User: What surface of the target, ADP-ribosylation factor, does this minibinder cover?
Target: MGLTISKLFASLLGRREMRILMVGLDAAGKTTILYKLKLGEIVTTIPTIGFNVETVEYKNISFTVWDVGGQDKIRPLWRYYFQNTQGIIFVVDSNDRDRINEAREELQSMLNEDELKDAVLLVLANKQDLPNAMNAAEITEKMGLHSIRNRPWFIQATCATTGDGLYEGLEWLSNQVGK
Starting binder: SRIRQLKYIIEMLEIHIAYFKEQGLDDPDYGRWYREHRRQLRRVEAALAAAEAAAASAYYRRNQ

Here is the predicted structure of the unmutated complex.
Amino acid sequence: MGLTISKLFASLLGRREMRILMVGLDAAGKTTILYKLKLGEIVTTIPTIGFNVETVEYKNISFTVWDVGGQDKIRPLWRYYFQNTQGIIFVVDSNDRDRINEAREELQSMLNEDELKDAVLLVLANKQDLPNAMNAAEITEKMGLHSIRNRPWFIQATCATTGDGLYEGLEWLSNQVGK
Amino acid sequence: SRIRQLKYIIEMLEIHIAYFKEQGLDDPDYGRWYREHRRQLRRVEAALAAAEAAAASAYYRRNQ
């Protein structure tokens, strides 16, 4: 495999500190994706307690990952991670039709946060290897992505276990945050 | 760098801990999360101390 995700971010080296959040419902494949980025070792900074926060740093770029949804008691802590965020990666389980509306609600809640208003959005339609997975067009519709205004967004089909689609999605993201 | 990353992690753990204390540790969730965060804070503080000692040792060897 000649493609590496770290090379996509090479043009961003030496720029200001940058934050990228990776979020989505539990079991969407976020930890697998983080591992497949091969940007460095995953540093578990916050205990696993239903609000599992994992971080990978690559030079001046920080990727921070947690599950959305779940417990109201934890949600007030999320805002401490929103400052200086340039990109949001929202991971969707393409085969989980039962929770796609919950995913939509969580995405919309995050996009309404004032501190995230300038972040670009990459949606990863993950688990595309499953035979009954929703395709990217169906996820675009069910997540309401066409209603998004004043924010660059992109949707990319992925299979995190093989890494398929990750380079292409991250290529779009790196180009957007580099502007 | 590793040291900067560990310091950031400590800062975030301390923010979480203060929040749980403010909410009340008699709540089973906040109490449990507080204890888990305290354990992690100790681990990360030890990792930071080790990283700082290693950096100091390397500096000393370079300046001999």
């Amino acid at each position: 495999m000649g493609l590496t995700i770290s090379k996509l971010f090479a043009s961003l080296l030496g720029r200001r500190e940058m934050r990228i959040l990776m979020v989505g419902l539990d079991a969407a494949g976020k930890t697998t994706i983080l591992y497949k980025l091969k940007l460095g070792e995953i540093v578990t900074t916050i205990p696993t307690i239903g609000f599992n926060v994992e971080t990978v740093e690559y030079k001046n770029i920080s990727f921070t990952v947690w599950d959305v949804g779940g417990q109201d008691k934890i949600r007030p802590l999320w805002r401490y991670y929103f400052q200086n965020t340039q990109g949001i990666i929202f991971v969707v389980d393409s085969n989980d039709r039962d929770r796609i509306n919950e995913a939509r609600e969580e995405l919309q809640s995050m996009l309404n946060e004032d501190e995230l208003k300038d972040a670009v959005l990459l949606v990863l339609a993950n688990k595309q290897d499953l035979p009954n997975a929703m395709n990217a067009a169906e996820i675009t519709e069910k997540m309401g992505l066409h209603s998004i205004r004043n924010r660059p967004w992109f949707i990319q089909a992925t299979c995190a276990t093989t890494g398929d689609g990750l380079y292409e999605g991250l290529e779009w993201l790196s180009n957007q945050v580099g502007k | 760098s590793r040291i900067r990353q560990l310091k950031y992690i400590i800062e975030m753990l301390e923010i979480h801990i203060a929040y749980f204390k403010e909410q009340g540790l008699d709540d089973p969730d906040y109490g449990r999360w507080y204890r888990e965060h305290r354990r992690q804070l100790r681990r990360v503080e030890a990792a930071l101390a080790a990283a700082e000692a290693a950096a100091a040792s390397a500096y000393y060897r370079r300046n001999q």

Expert: Its two helices cover a largely hydrophobic patch formed by the target's V43 to F51 loop and K73 to Y81 helix, with charged E17, R19 and E57 at one edge. All structures and binding effects here are computed, not measured. Each mutant is compared with the parent, the best design so far.

User: Binder Q40, in the second helix, rests on target P47. How does Q40E affect the thermodynamic favourability of binding?

Expert: It is predicted to be unaffected. Glutamate still meets P47, so that contact apparently tolerates a charge. The parent stays.

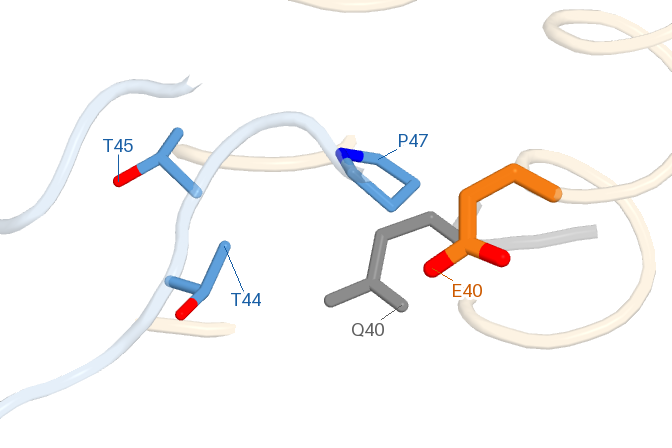
Q40E near target T45 and P47, with the old side chain gray, the new one orange and target residues blue. These views use one predicted model apiece and draw its polar contacts as dashes; some don't hold up in repeat predictions, and the text doesn't count them.

User: Binder Y19 touches target P76 and L77 and hydrogen-bonds to K73's backbone, while binder D29 salt-bridges K73. Characterise the outcome of Y19W+D29N.

Expert: Impaired binding is predicted. Tryptophan keeps the packing but loses the hydrogen bond, and neutral asparagine only grazes K73. Either loss could be responsible.

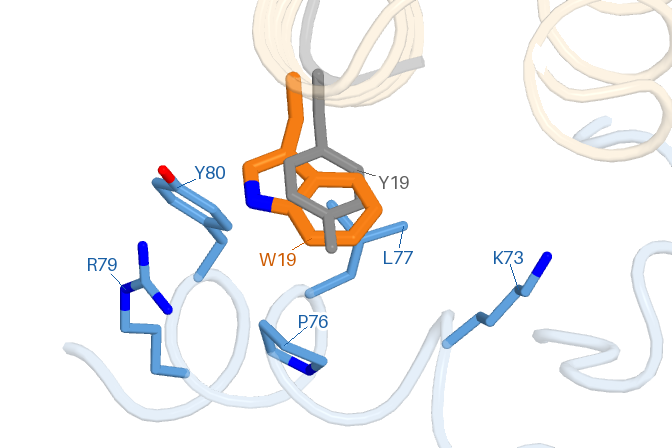
Y19W beside target K73, P76 and L77.

User: What does Q40A do, shortening the side chain against target P47?

Expert: Nothing notable; modelled binding holds steady. Even alanine reaches P47, suggesting the glutamine's tip contributes little in this parent.

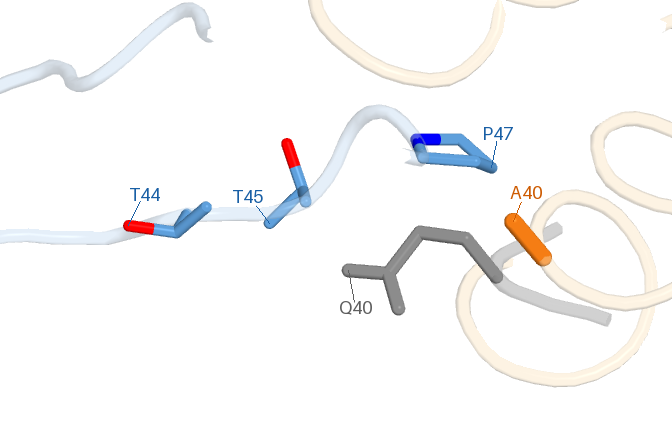
Q40A near target T45 and P47.

User: Binder E36 touches target I49, and neighbouring H37 touches both I46 and I49. Is the binder improved by E36R+H37F?

Expert: It appears not; predicted binding worsens. Arginine hydrogen-bonds to target T48's backbone and both new residues reach P47, but binder H16 loses target I46 and F51. The larger pair may disturb nearby packing.

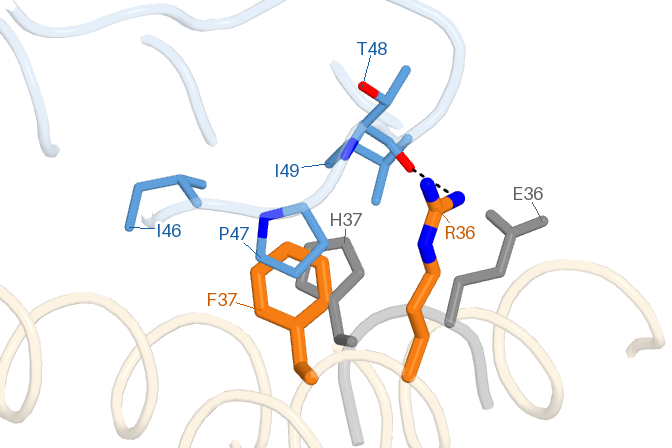
E36R+H37F along target I46 to I49.

User: Binder R2, at the start of the first helix, has no lasting target contact. How does R2F affect favourability?

Expert: It is computed to stay about level. Phenylalanine finds no steady partner either, consistent with a position outside the interface.

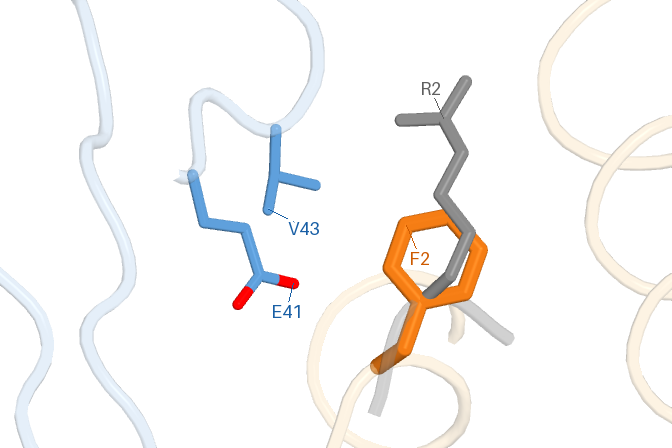
R2F with target E41 and V43.

User: Binder M12 lies against target Y80 and Y81, and binder Y30 against K73. Characterise M12I+Y30M.

Expert: Binding is predicted to suffer. Methionine keeps K73, while isoleucine trades Y81 for T45. Binder R4 and Y8 also lose their bonds to target E17 and R19. The branched isoleucine may shift the first helix, though neither swap is tested alone.

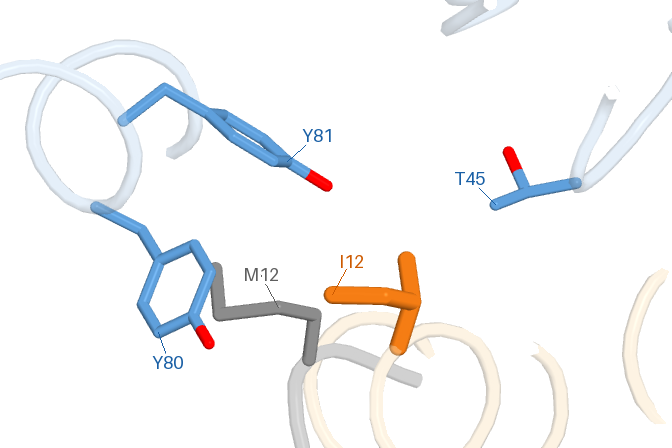
M12I among target T45, Y80 and Y81.

User: Binder I15, midway along the first helix, leans on target Y80. What does I15L do?

Expert: It strengthens predicted binding, and this mutant becomes the parent. Leucine keeps Y80, and binder H16 now reaches that ring too. Leucine branches farther from the backbone and suits helices better, which may ease the fit.

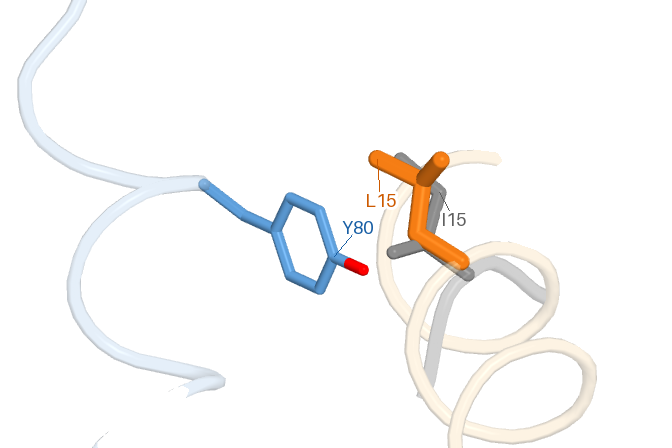
I15L beside target Y80.

User: Does L15Y, at that same contact with target Y80, improve the binder?

Expert: It appears not; modelled binding is far worse. Tyrosine touches target L77 as well as Y80, but binder H16 loses its packing against Y80 and Y81. The ring probably crowds its neighbour.

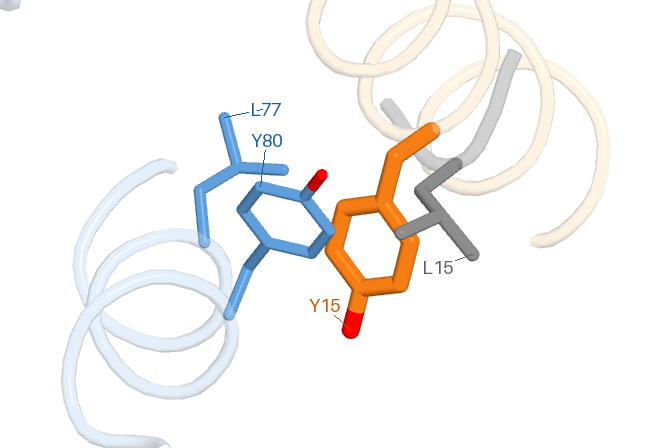
L15Y beside target L77 and Y80.

User: Binder L15 meets target Y80, and D27, in the binder's loop, salt-bridges target K73. How does L15S+D27E affect favourability?

Expert: It goes down in the prediction. Serine still touches Y80 but offers little nonpolar surface, and glutamate loses the salt bridge despite keeping the charge. Both could contribute.

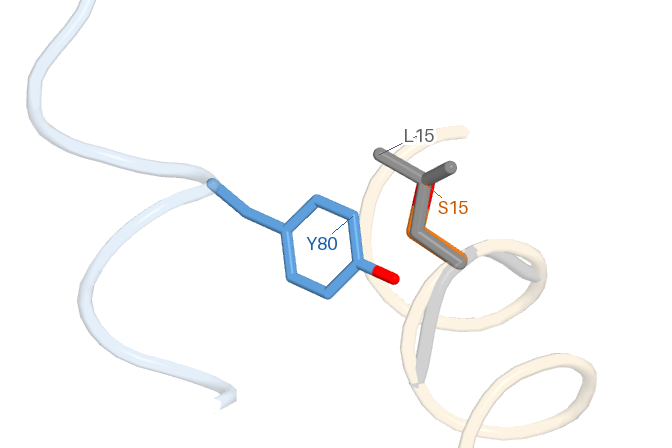
L15S beside target Y80.

User: Binder I9 contacts target T45, and binder L13 contacts I46. Characterise I9F+L13Y.

Expert: Weaker binding is expected. Each ring keeps the old partner without adding another, while binder H37 and Q40 lose target P47. Together the rings may be too bulky against this loop.

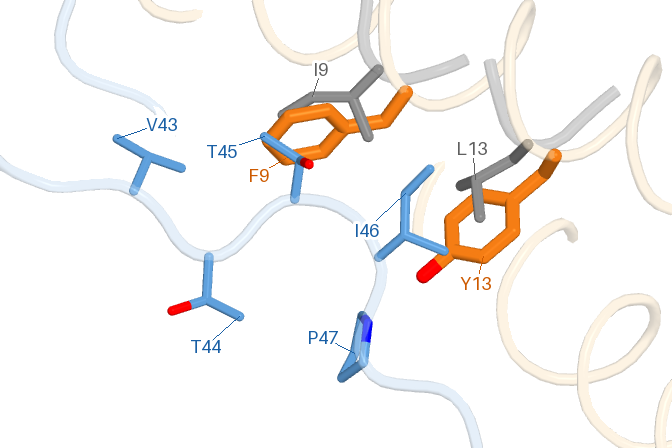
I9F+L13Y along target V43 to P47.

User: Binder R32, in the second helix, makes no stable target contact. What does R32V do?

Expert: Predicted binding is essentially unchanged. Valine makes none either, which likely explains the tolerance. The parent still carries only I15L.

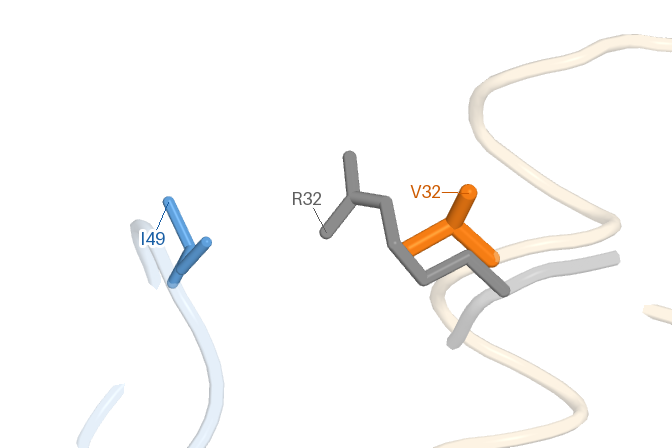
R32V with target I49.

User: In this parent, binder I9 touches target T45, and binder M12 touches Y81. Is I9F+M12K an improvement?

Expert: It appears so in the prediction, and both swaps join the parent. Phenylalanine now spans target T45, I46 and T55. Lysine keeps Y81 and hydrogen-bonds to Y80's backbone, plausibly pairing a greasy stem with a polar tip. Binder Q40 also gains a hydrogen bond to target T45's backbone. Neither swap can take sole credit.

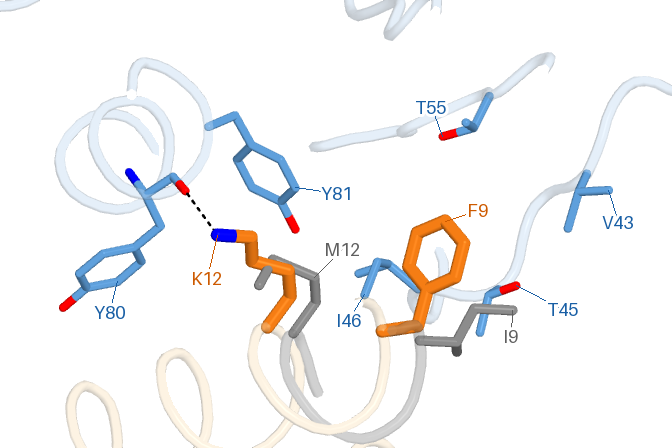
I9F+M12K among target T45, I46, T55, Y80 and Y81.

User: Binder E36 now just brushes target P47 to I49, while Q40 has that T45 bond and touches P47. How does E36Q+Q40F affect favourability?

Expert: Computed favourability falls. Both new residues make only glancing contact, the hydrogen bond goes, and binder F9 loses target I46 and T55. The loop probably fits less snugly.

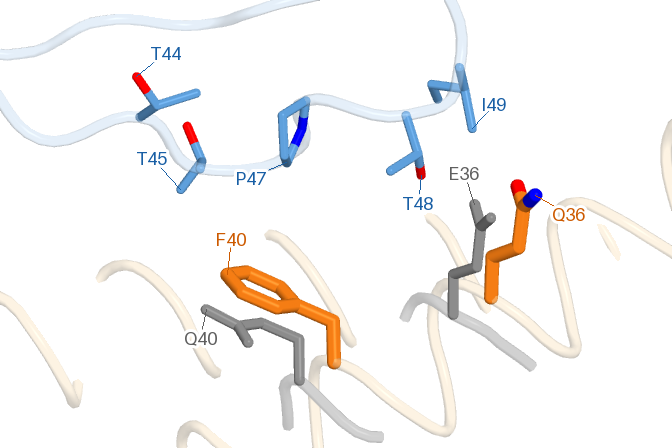
E36Q+Q40F along target T44, T45 and P47 to I49.

User: Binder Y19 and Q40 hydrogen-bond to the target backbone at K73 and T45, respectively. Characterise Y19F+Q40F.

Expert: The model predicts impaired binding. F19 keeps target P76 and L77, and F40 meets T45 and I46, but neither side chain can form the old hydrogen bond. Packing seemingly fails to compensate.

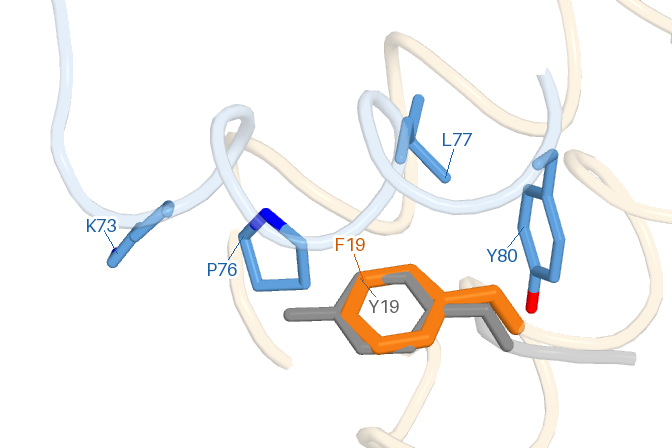
Y19F beside target K73, P76 and L77.

User: What does Q40F do alone, at those contacts with target T45 and P47?

Expert: It weakens modelled binding, so it could account for both preceding declines. The ring touches T45 and P47 without the hydrogen bond, while binder F9 loses target I46 and binder F20 loses I49. Since glutamate and alanine are tolerated in the starting design, bulk may matter more than the bond.

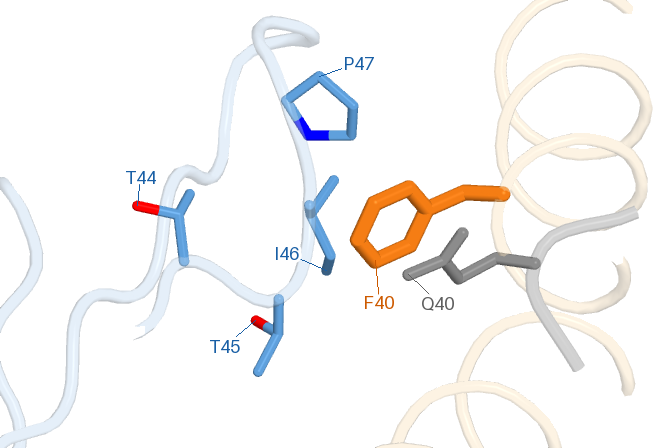
Q40F along target T44 to P47.

User: Binder F20, late in the first helix, bridges target I49 and L77. Is the binder improved by F20L?

Expert: It appears not; predicted binding drops sharply. Leucine holds no steady target contact, and binder W33 and H37 lose I49 too. The ring likely fills a space between the target's loop and helix that leucine cannot span.

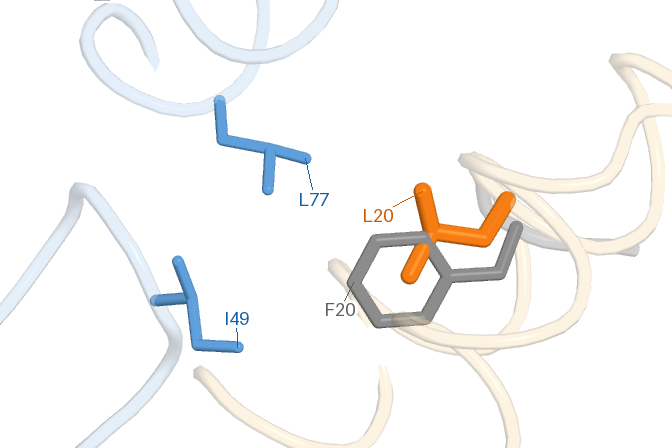
F20L with target I49 and L77.

User: Binder F9 covers target T45, I46 and T55. How does F9Q affect favourability?

Expert: It is predicted to go down. Glutamine touches T45 and hydrogen-bonds to its backbone, but gives up I46 and T55. Broad nonpolar coverage seems worth more here than one polar bond.

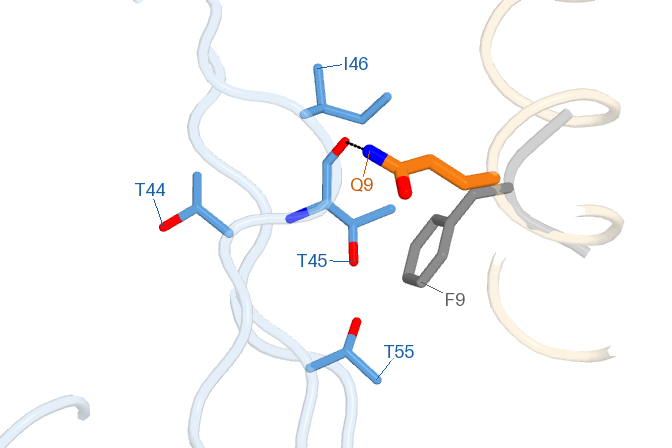
F9Q near target T45, I46 and T55.

User: Which design is best overall?

Expert: The one carrying I9F+M12K+I15L, predicted to bind far better than the start, with a confidently modelled interface.
Final binder: SRIRQLKYFIEKLELHIAYFKEQGLDDPDYGRWYREHRRQLRRVEAALAAAEAAAASAYYRRNQ

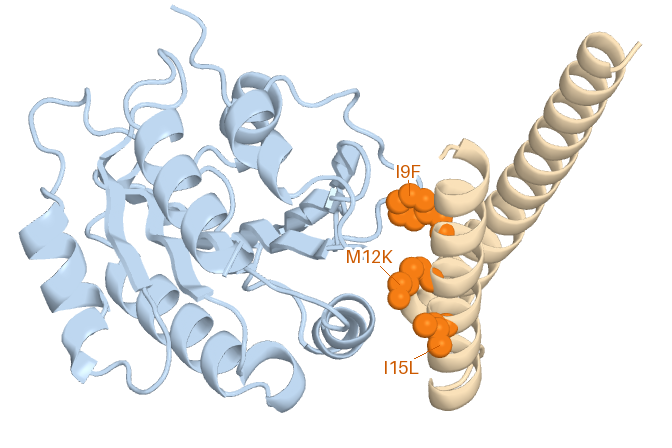
The final complex, target pale blue and binder pale orange, with side chains that differ from the start as orange spheres.

User: What does this target want from a binder?

Expert: The predictions favour a closely fitted hydrophobic centre: binder F20 bridging target I49 and L77, L15 against Y80, and F9 across T45, I46 and T55, with K12 alongside reaching Y80 and Y81. Binder H16 and W33 make extensive contacts, though neither is swapped.

Around that centre, they favour keeping binder Y19's hydroxyl and the D27 and D29 carboxylates aimed at target K73, with the caveat that these change only in pairs of swaps. Binder positions 2 and 32 look tolerant. The predictions disfavour leucine at 20, glutamine at 9, tyrosine at 15 and phenylalanine at 40, so an aromatic ring seems useful only where the target has room for it.